Client: The target is a probable chorismate pyruvate-lyase from Gammaproteobacteria, possibly just one domain of it: MSFHFCTRIRNQSWVNLNPVPRNVNSVELRHWLLDEGSLTKRLKSLGRFSVEIINTGYGRPFLSEARVLGISTRQQVYIREVRLCVNGEALVKARSIIPRSTLTGPERQLLKLNSKPLGEYLFNHRCMHLGPIEVKQGQVDSSSLWGRRRVFSINRKPVLVSEFFLPAIQNHCE

The starting nanobody, numbered sequentially along its chain, is: QVQLQESGGGLVQAGGSLRLSCAASGSLPSSYYAGWYRQAPGKQREFVAISSKRHSVYAGSVKGRFTISRDNAKNTVYLQMNSLEPEDTAVYYCNVKQNKQEYWGQGTQVTVSA

In silico complex, binder last:
Amino acid sequence: MSFHFCTRIRNQSWVNLNPVPRNVNSVELRHWLLDEGSLTKRLKSLGRFSVEIINTGYGRPFLSEARVLGISTRQQVYIREVRLCVNGEALVKARSIIPRSTLTGPERQLLKLNSKPLGEYLFNHRCMHLGPIEVKQGQVDSSSLWGRRRVFSINRKPVLVSEFFLPAIQNHCE
Amino acid sequence: QVQLQESGGGLVQAGGSLRLSCAASGSLPSSYYAGWYRQAPGKQREFVAISSKRHSVYAGSVKGRFTISRDNAKNTVYLQMNSLEPEDTAVYYCNVKQNKQEYWGQGTQVTVSA
Repeated sequence: MSFHFCTRIRNQSWVNLNPVPRNVNSVELRHWLLDEGSLTKRLKSLGRFSVEIINTGYGRPFLSEARVLGISTRQQVYIREVRLCVNGEALVKARSIIPRSTLTGPERQLLKLNSKPLGEYLFNHRCMHLGPIEVKQGQVDSSSLWGRRRVFSINRKPVLVSEFFLPAIQNHCE
Repeated sequence: QVQLQESGGGLVQAGGSLRLSCAASGSLPSSYYAGWYRQAPGKQREFVAISSKRHSVYAGSVKGRFTISRDNAKNTVYLQMNSLEPEDTAVYYCNVKQNKQEYWGQGTQVTVSA
């Protein structure tokens, strides 16, 4: 079962998080979007954390993903889509885009994550941030989801991580 | 049912510091968001800082200079403002949100002179 992102531009593009878009109307959601700490660590603080794999495999990036990674949309990337869950409730949908050139040397371990969180892997490997956090509101049917993304560098090789906050996130205050 | 009262605003020279306080009347739960917002003349209200129990986030323009904190024994939320710049001149509002209830203070003026 795949998560269908309606994250293509309709009425909003990816924009810099600073300043926070005015139509982020929830204090809770603003707090989640702006938290530059480990998302995995924060989710673990709320209860029993788990990762539900939606889709993994090679494919082609969306146009906006290829652009921010500086690659062609025809270039194969490894795609990882998961739900990040607390006490069995999905709070975040995450989509990671890993160019094949990143999956060399030690970084081949990214193919073996299974149900281990990517964010924890990136933290343990002292990854650098490449560029600002960007945010976007995507629409799925009559619901809107706010997401954020950032390019990370591990051993000078990029990984794009996008995280969309599901409605239930707004019920959680640590 | 929660009432918020800000204090600590005033006039300060650029480079100076101020500490804003927001005293809450009534009982605050163990879990809530507290925040500070500001509105300069002719501009829309903008986010400054939000804290949960364990984490705080800041607007980029104030990060590293401002610190939000809490004293639960006093039911008070603070904003420590250091290295103030004229662009920080605004009315500052305290905000508390628990569940779906959101409370605002009346605001306190901060003026930073060159």

Where does it sit?

Consultant: Against a helical stretch of the target carrying V27, E28, R30, H31 and L34. Around that lie R22, D35, E36, R42 and the tail residues C173 and E174. The structures are predictions, and every effect on binding is judged from them rather than measured.

Client: What does S52->H do in the binder's CDR2?

Consultant: S52 rests against target E174. The change is predicted to destabilize the complex, and no reliable pose emerges. An imidazole ring may be too bulky beside the target's tail.

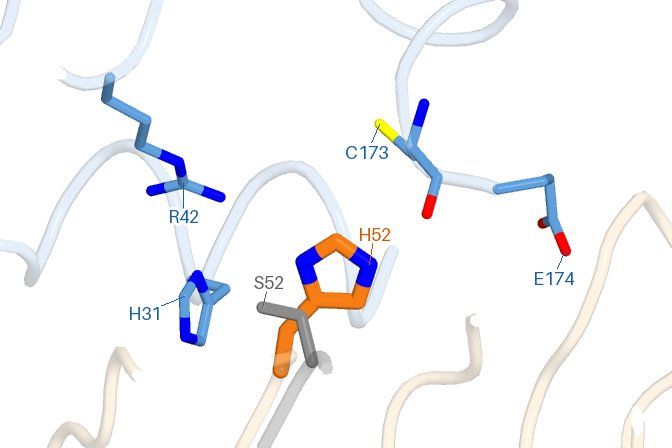
S52->H near target H31, R42, C173 and E174, with the old side chain gray, the new one orange and the target's residues blue. The close-ups each come from a single predicted structure, whose polar contacts are dashed; some don't hold up in repeat predictions, and the text doesn't count them.

Client: And N95->V, in CDR3?

Consultant: N95 only grazes target V27. Valine is disfavored by the calculation. It makes no lasting contact, and although binder S31 and Y33 gain hydrogen bonds, framework Y37 loses its bond to target R30. The harm may be indirect.

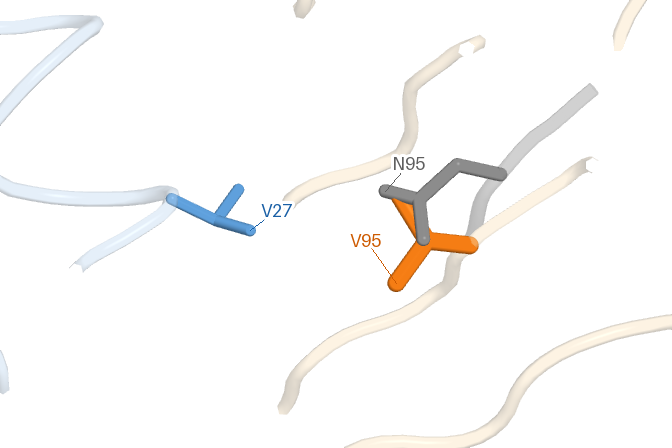
N95->V beside target V27.

Client: What about S52->N?

Consultant: Replacing the serine that leans on target E174 is predicted to be advantageous, and this variant becomes the running best. Asparagine hydrogen-bonds to the backbone of target C173 and E174, while binder Y33 gains a bond to target R42. A compact amide probably suits the tail's exposed backbone.

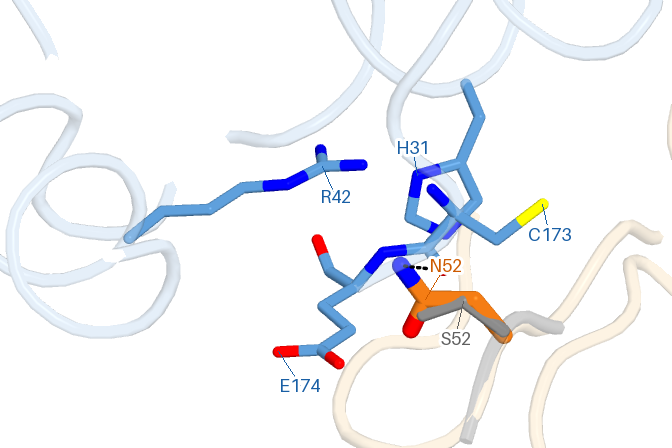
S52->N with target H31, R42, C173 and E174.

Client: Suppose we add I50->F.

Consultant: I50, in CDR2, lies against target V27, R30 and H31. The change is predicted to be severely damaging, leaving no trustworthy pose. The ring may not fit against the helix as this binder sits.

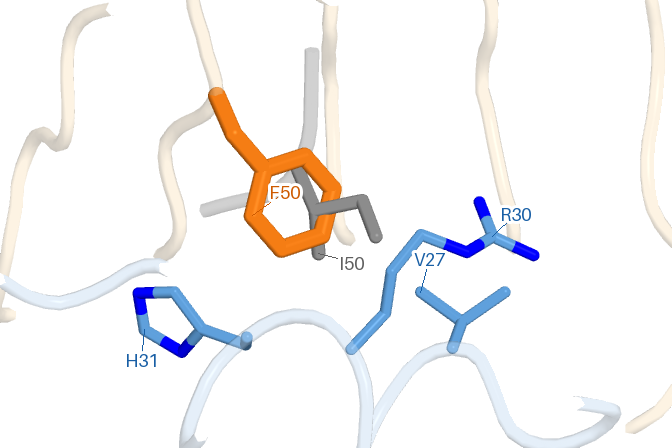
I50->F facing target V27, R30 and H31.

Client: How does V57->L fare?

Consultant: V57, also in CDR2, nestles against target H31, L34 and D35. Leucine is strongly disfavored, with no convincing placement of the binder. It is just as hydrophobic, so its extra length or different branching is the likely trouble.

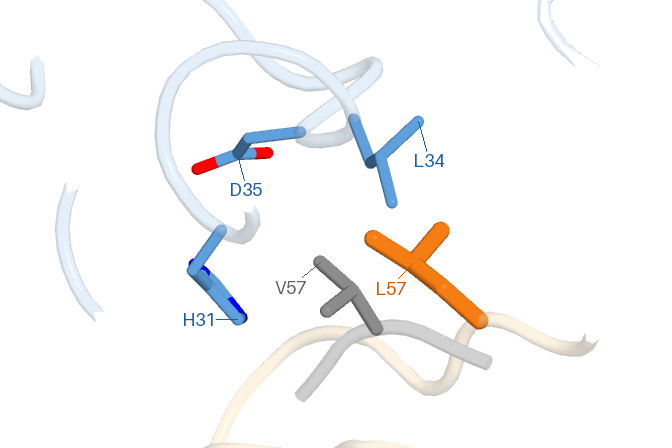
V57->L near target H31, L34 and D35.

Client: And something smaller, V57->S?

Consultant: Changing that same valine against the helix is again predicted to destabilize the complex greatly, and the pose is uncertain. Serine probably gives up the nonpolar surface that valine supplies.

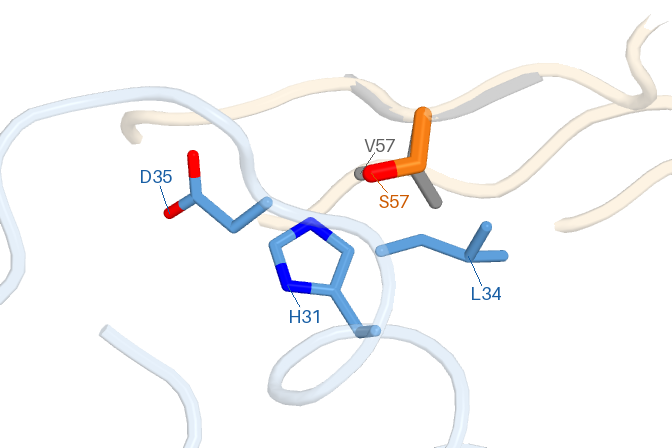
V57->S laid onto the earlier pose, with target H31, L34 and D35.

Client: What happens with Y33->H in CDR1?

Consultant: Y33 touches target V27, E28, H31 and C173, and hydrogen-bonds to R42 and the H172 backbone. The calculation strongly disfavors histidine and gives no dependable pose. The shorter ring probably cannot bridge helix and tail.

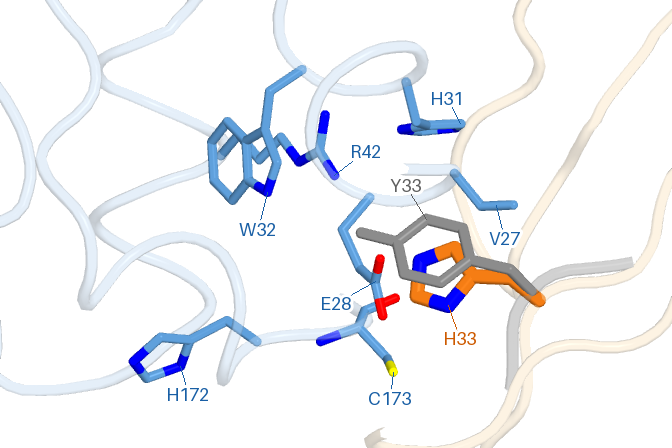
Y33->H laid onto the earlier pose, among target V27, E28, H31, R42 and C173.

Client: And Y33->N?

Consultant: This replaces the same bridging tyrosine, and it too is predicted to be very damaging. No clear binding arrangement appears. An amide can hydrogen-bond, but presumably lacks the reach and broad face needed.

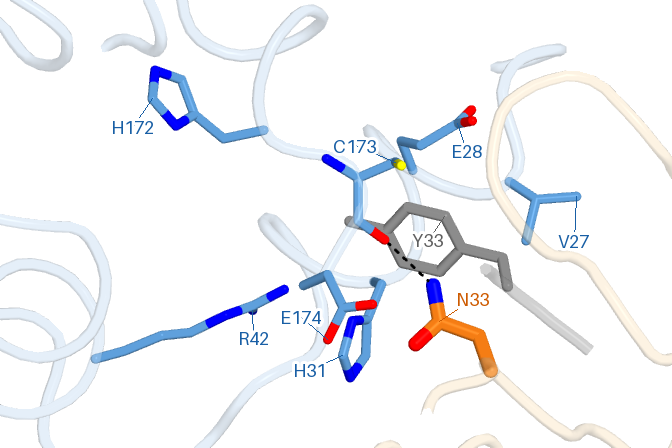
Y33->N among target V27, E28, H31, R42 and C173.

Client: What of K97->Y in CDR3?

Consultant: K97 lies on target V27 and E28, forming a salt bridge with the latter. Tyrosine is predicted to stabilize the complex, so the running best is now S52->N/K97->Y. The ring covers the same residues, perhaps with enough extra surface to outweigh the lost charge pair. Elsewhere, binder F47 gains a backbone hydrogen bond to target N18 and binder H55 bonds to target D35, while binder Y33 loses its bonds to R42 and H172.

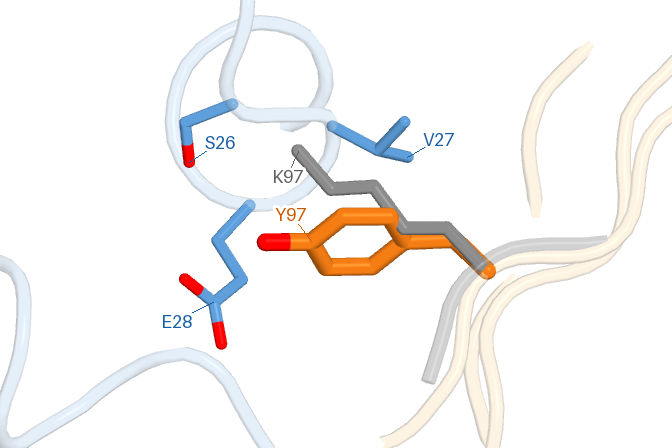
K97->Y at target S26, V27 and E28, with the old binder laid onto the new pose.

Client: What if we revert with N52->S?

Consultant: N52 now only brushes target H31, C173 and E174. The reversal is predicted to be tolerated, with no real difference, and the running best keeps asparagine. Serine hydrogen-bonds to target E174, as do binder S31, Y33 and K53. Asparagine's earlier advantage seems to depend on its surroundings.

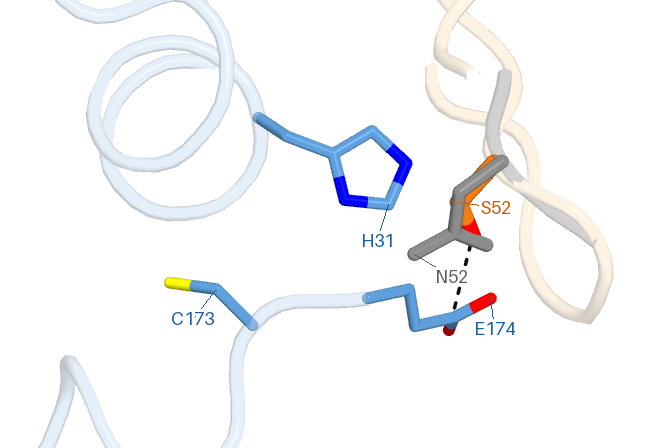
N52->S beside target H31, C173 and E174.

Client: How about N95->Y?

Consultant: N95 still scarcely reaches target V27. Tyrosine is predicted to destabilize the complex. It presses on V27 and hydrogen-bonds to target R30, but binder Y37 loses its bond to R30, and binder Y97 and K100 lose contact with target E28. Both replacements at 95 cost that Y37 bond, which suggests asparagine lets its neighbors sit properly.

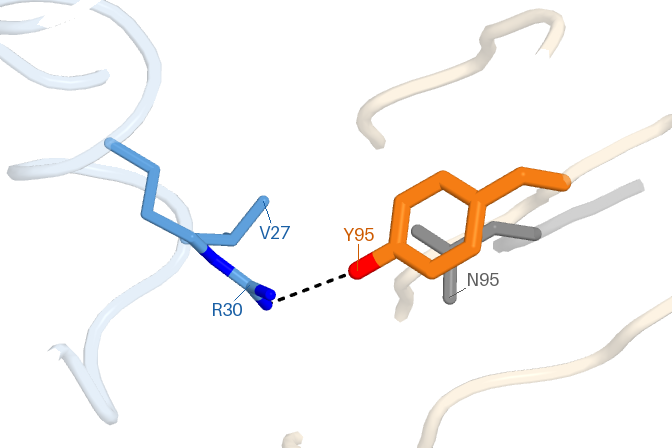
N95->Y with target V27 and R30.

Client: And Y33->L?

Consultant: Here Y33 contacts target V27, E28, H31 and C173, and bonds to the C173 backbone. Leucine is heavily disfavored and yields no credible pose. Taken with histidine and asparagine, this suggests the position needs tyrosine's ring, length and hydroxyl together.

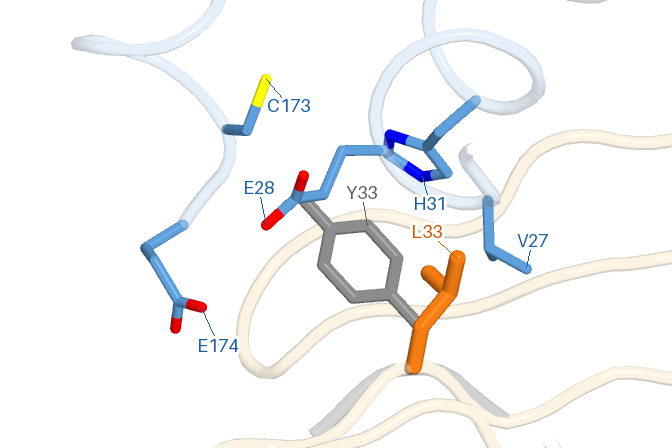
Y33->L laid onto the earlier pose, with target V27, E28, H31, C173 and E174.

Client: What does V57->Y do?

Consultant: V57 currently sits on target H31 and D35. The change is predicted to be highly damaging. The binder takes a different pose, with tyrosine against target L17, N18 and L34 and hydrogen-bonded to E36. Larger and smaller replacements both fare badly, so valine's shape probably matters.

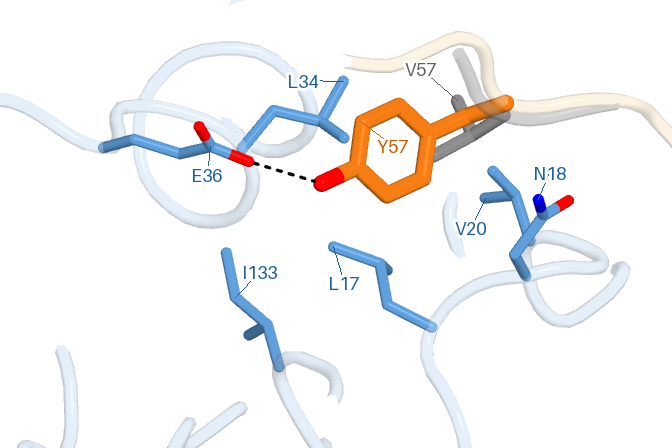
V57->Y near target L17, N18, L34 and E36, with the old binder laid onto the new pose.

Client: And H55->Y in CDR2?

Consultant: H55 touches target H31 and R42, bonds to H31 through its backbone, and also hydrogen-bonds to D35. Tyrosine is predicted to be tolerated but brings no gain, so it is not kept. It preserves those interactions and also leans on D35, which probably explains the even result.

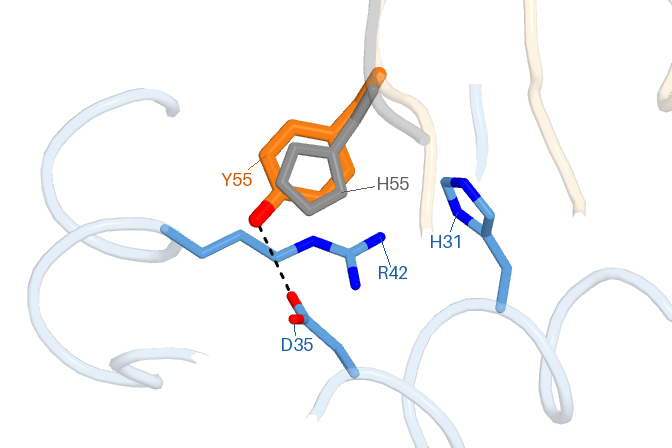
H55->Y with target H31, D35 and R42.

Client: What about I50->F on the present running best?

Consultant: I50 now rests on target R30 and H31. This time phenylalanine is favored by the calculation, making S52->N/K97->Y/I50->F the running best. The pose shifts, and the ring lies on target H31 and L34. Binder Y33 leaves target V27 and E28 and bonds to the E174 backbone, while binder H55 loses its backbone bond to H31. Only K97->Y separates this from the earlier phenylalanine variant, so Y97 may permit a seating that accommodates the ring.

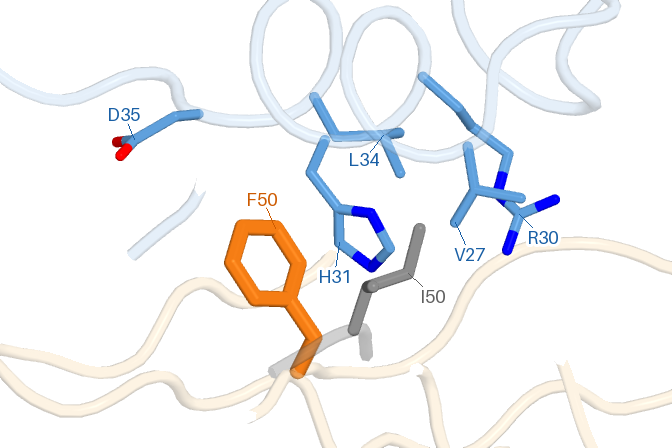
I50->F among target V27, R30, H31, L34 and D35.

Client: How does H55->I compare?

Consultant: H55 now touches and hydrogen-bonds to target D35. Isoleucine is predicted to be neutral, and histidine stays. The new side chain just skims target D35 and G37, and binder Y33 loses its bond to the tail. New salt bridges, from binder R54 to target E174 and binder K63 to target E36, may compensate.

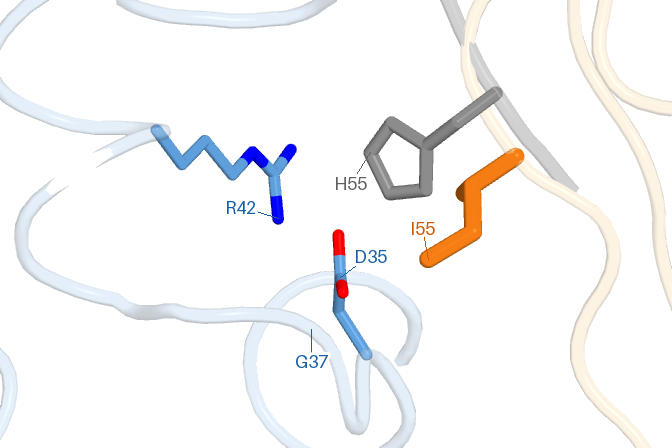
H55->I near target D35, G37 and R42.

Client: And E102->I in CDR3?

Consultant: E102 lies against target V27 and forms a salt bridge with R30. The change is predicted to destabilize the complex severely, with no well-defined pose. Isoleucine could cover a valine but cannot pair with an arginine, so the lost charge is the likely cause.

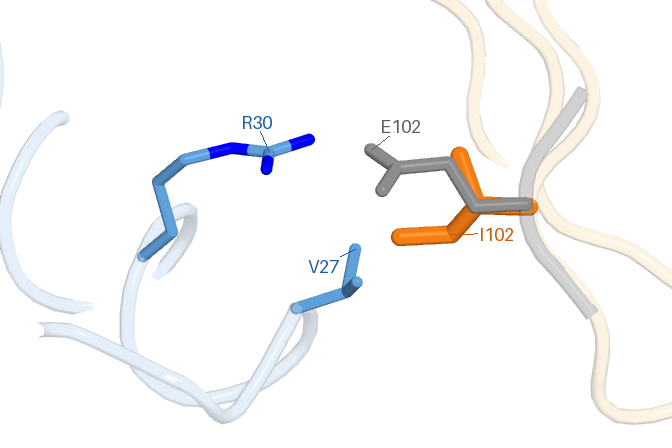
E102->I laid onto the earlier pose, with target V27 and R30.

Client: What about N52->T?

Consultant: N52 makes only glancing contact with target E174. Threonine is predicted to be tolerated, with essentially no change, and is not carried forward. Its contact is equally slight, while binder H55 gains a hydrogen bond to E174. Small polar residues seem interchangeable here once Y97 is present.

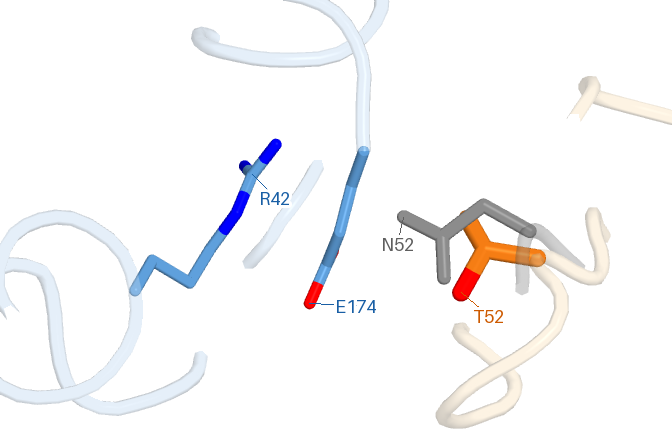
N52->T beside target R42 and E174.

Client: Which design comes out best overall?

Consultant: I50->F/S52->N/K97->Y, which the calculation favors far above the start and models with a confident interface. Its sequence is: QVQLQESGGGLVQAGGSLRLSCAASGSLPSSYYAGWYRQAPGKQREFVAFSNKRHSVYAGSVKGRFTISRDNAKNTVYLQMNSLEPEDTAVYYCNVYQNKQEYWGQGTQVTVSA

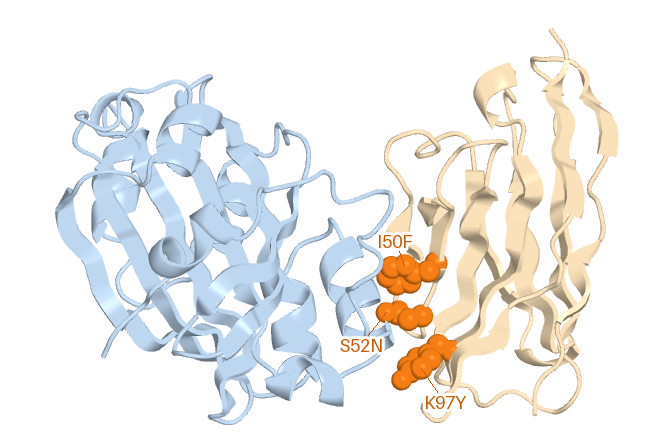
The whole final complex, target pale blue and binder pale orange, with side chains that differ from the start as orange spheres.

Client: So what does this target want from a binder?

Consultant: The predictions favor aromatic cover along its helix, with polar partners for the charged residues. That means binder Y33 spanning target H31 and the tail, Y97 over target V27 and E28, and F50 on target H31 and L34, though F50 is favored only alongside Y97. They also favor a compact valine at binder 57 against target D35, and glutamate at binder 102 paired with target R30.

In the final model, binder Y37 also bonds to R30, binder K100 and K53 pair with target E28 and E174, and framework Q44, E46 and F47 meet the target loop from N18 to R22, though none of these is varied. Binder 52 suits a small polar residue, and 55 accepts histidine, tyrosine or isoleucine.

The predictions argue against shortening Y33, resizing V57, making E102 hydrophobic, putting histidine at 52, or trading N95 for valine or tyrosine, even when the trade adds contacts.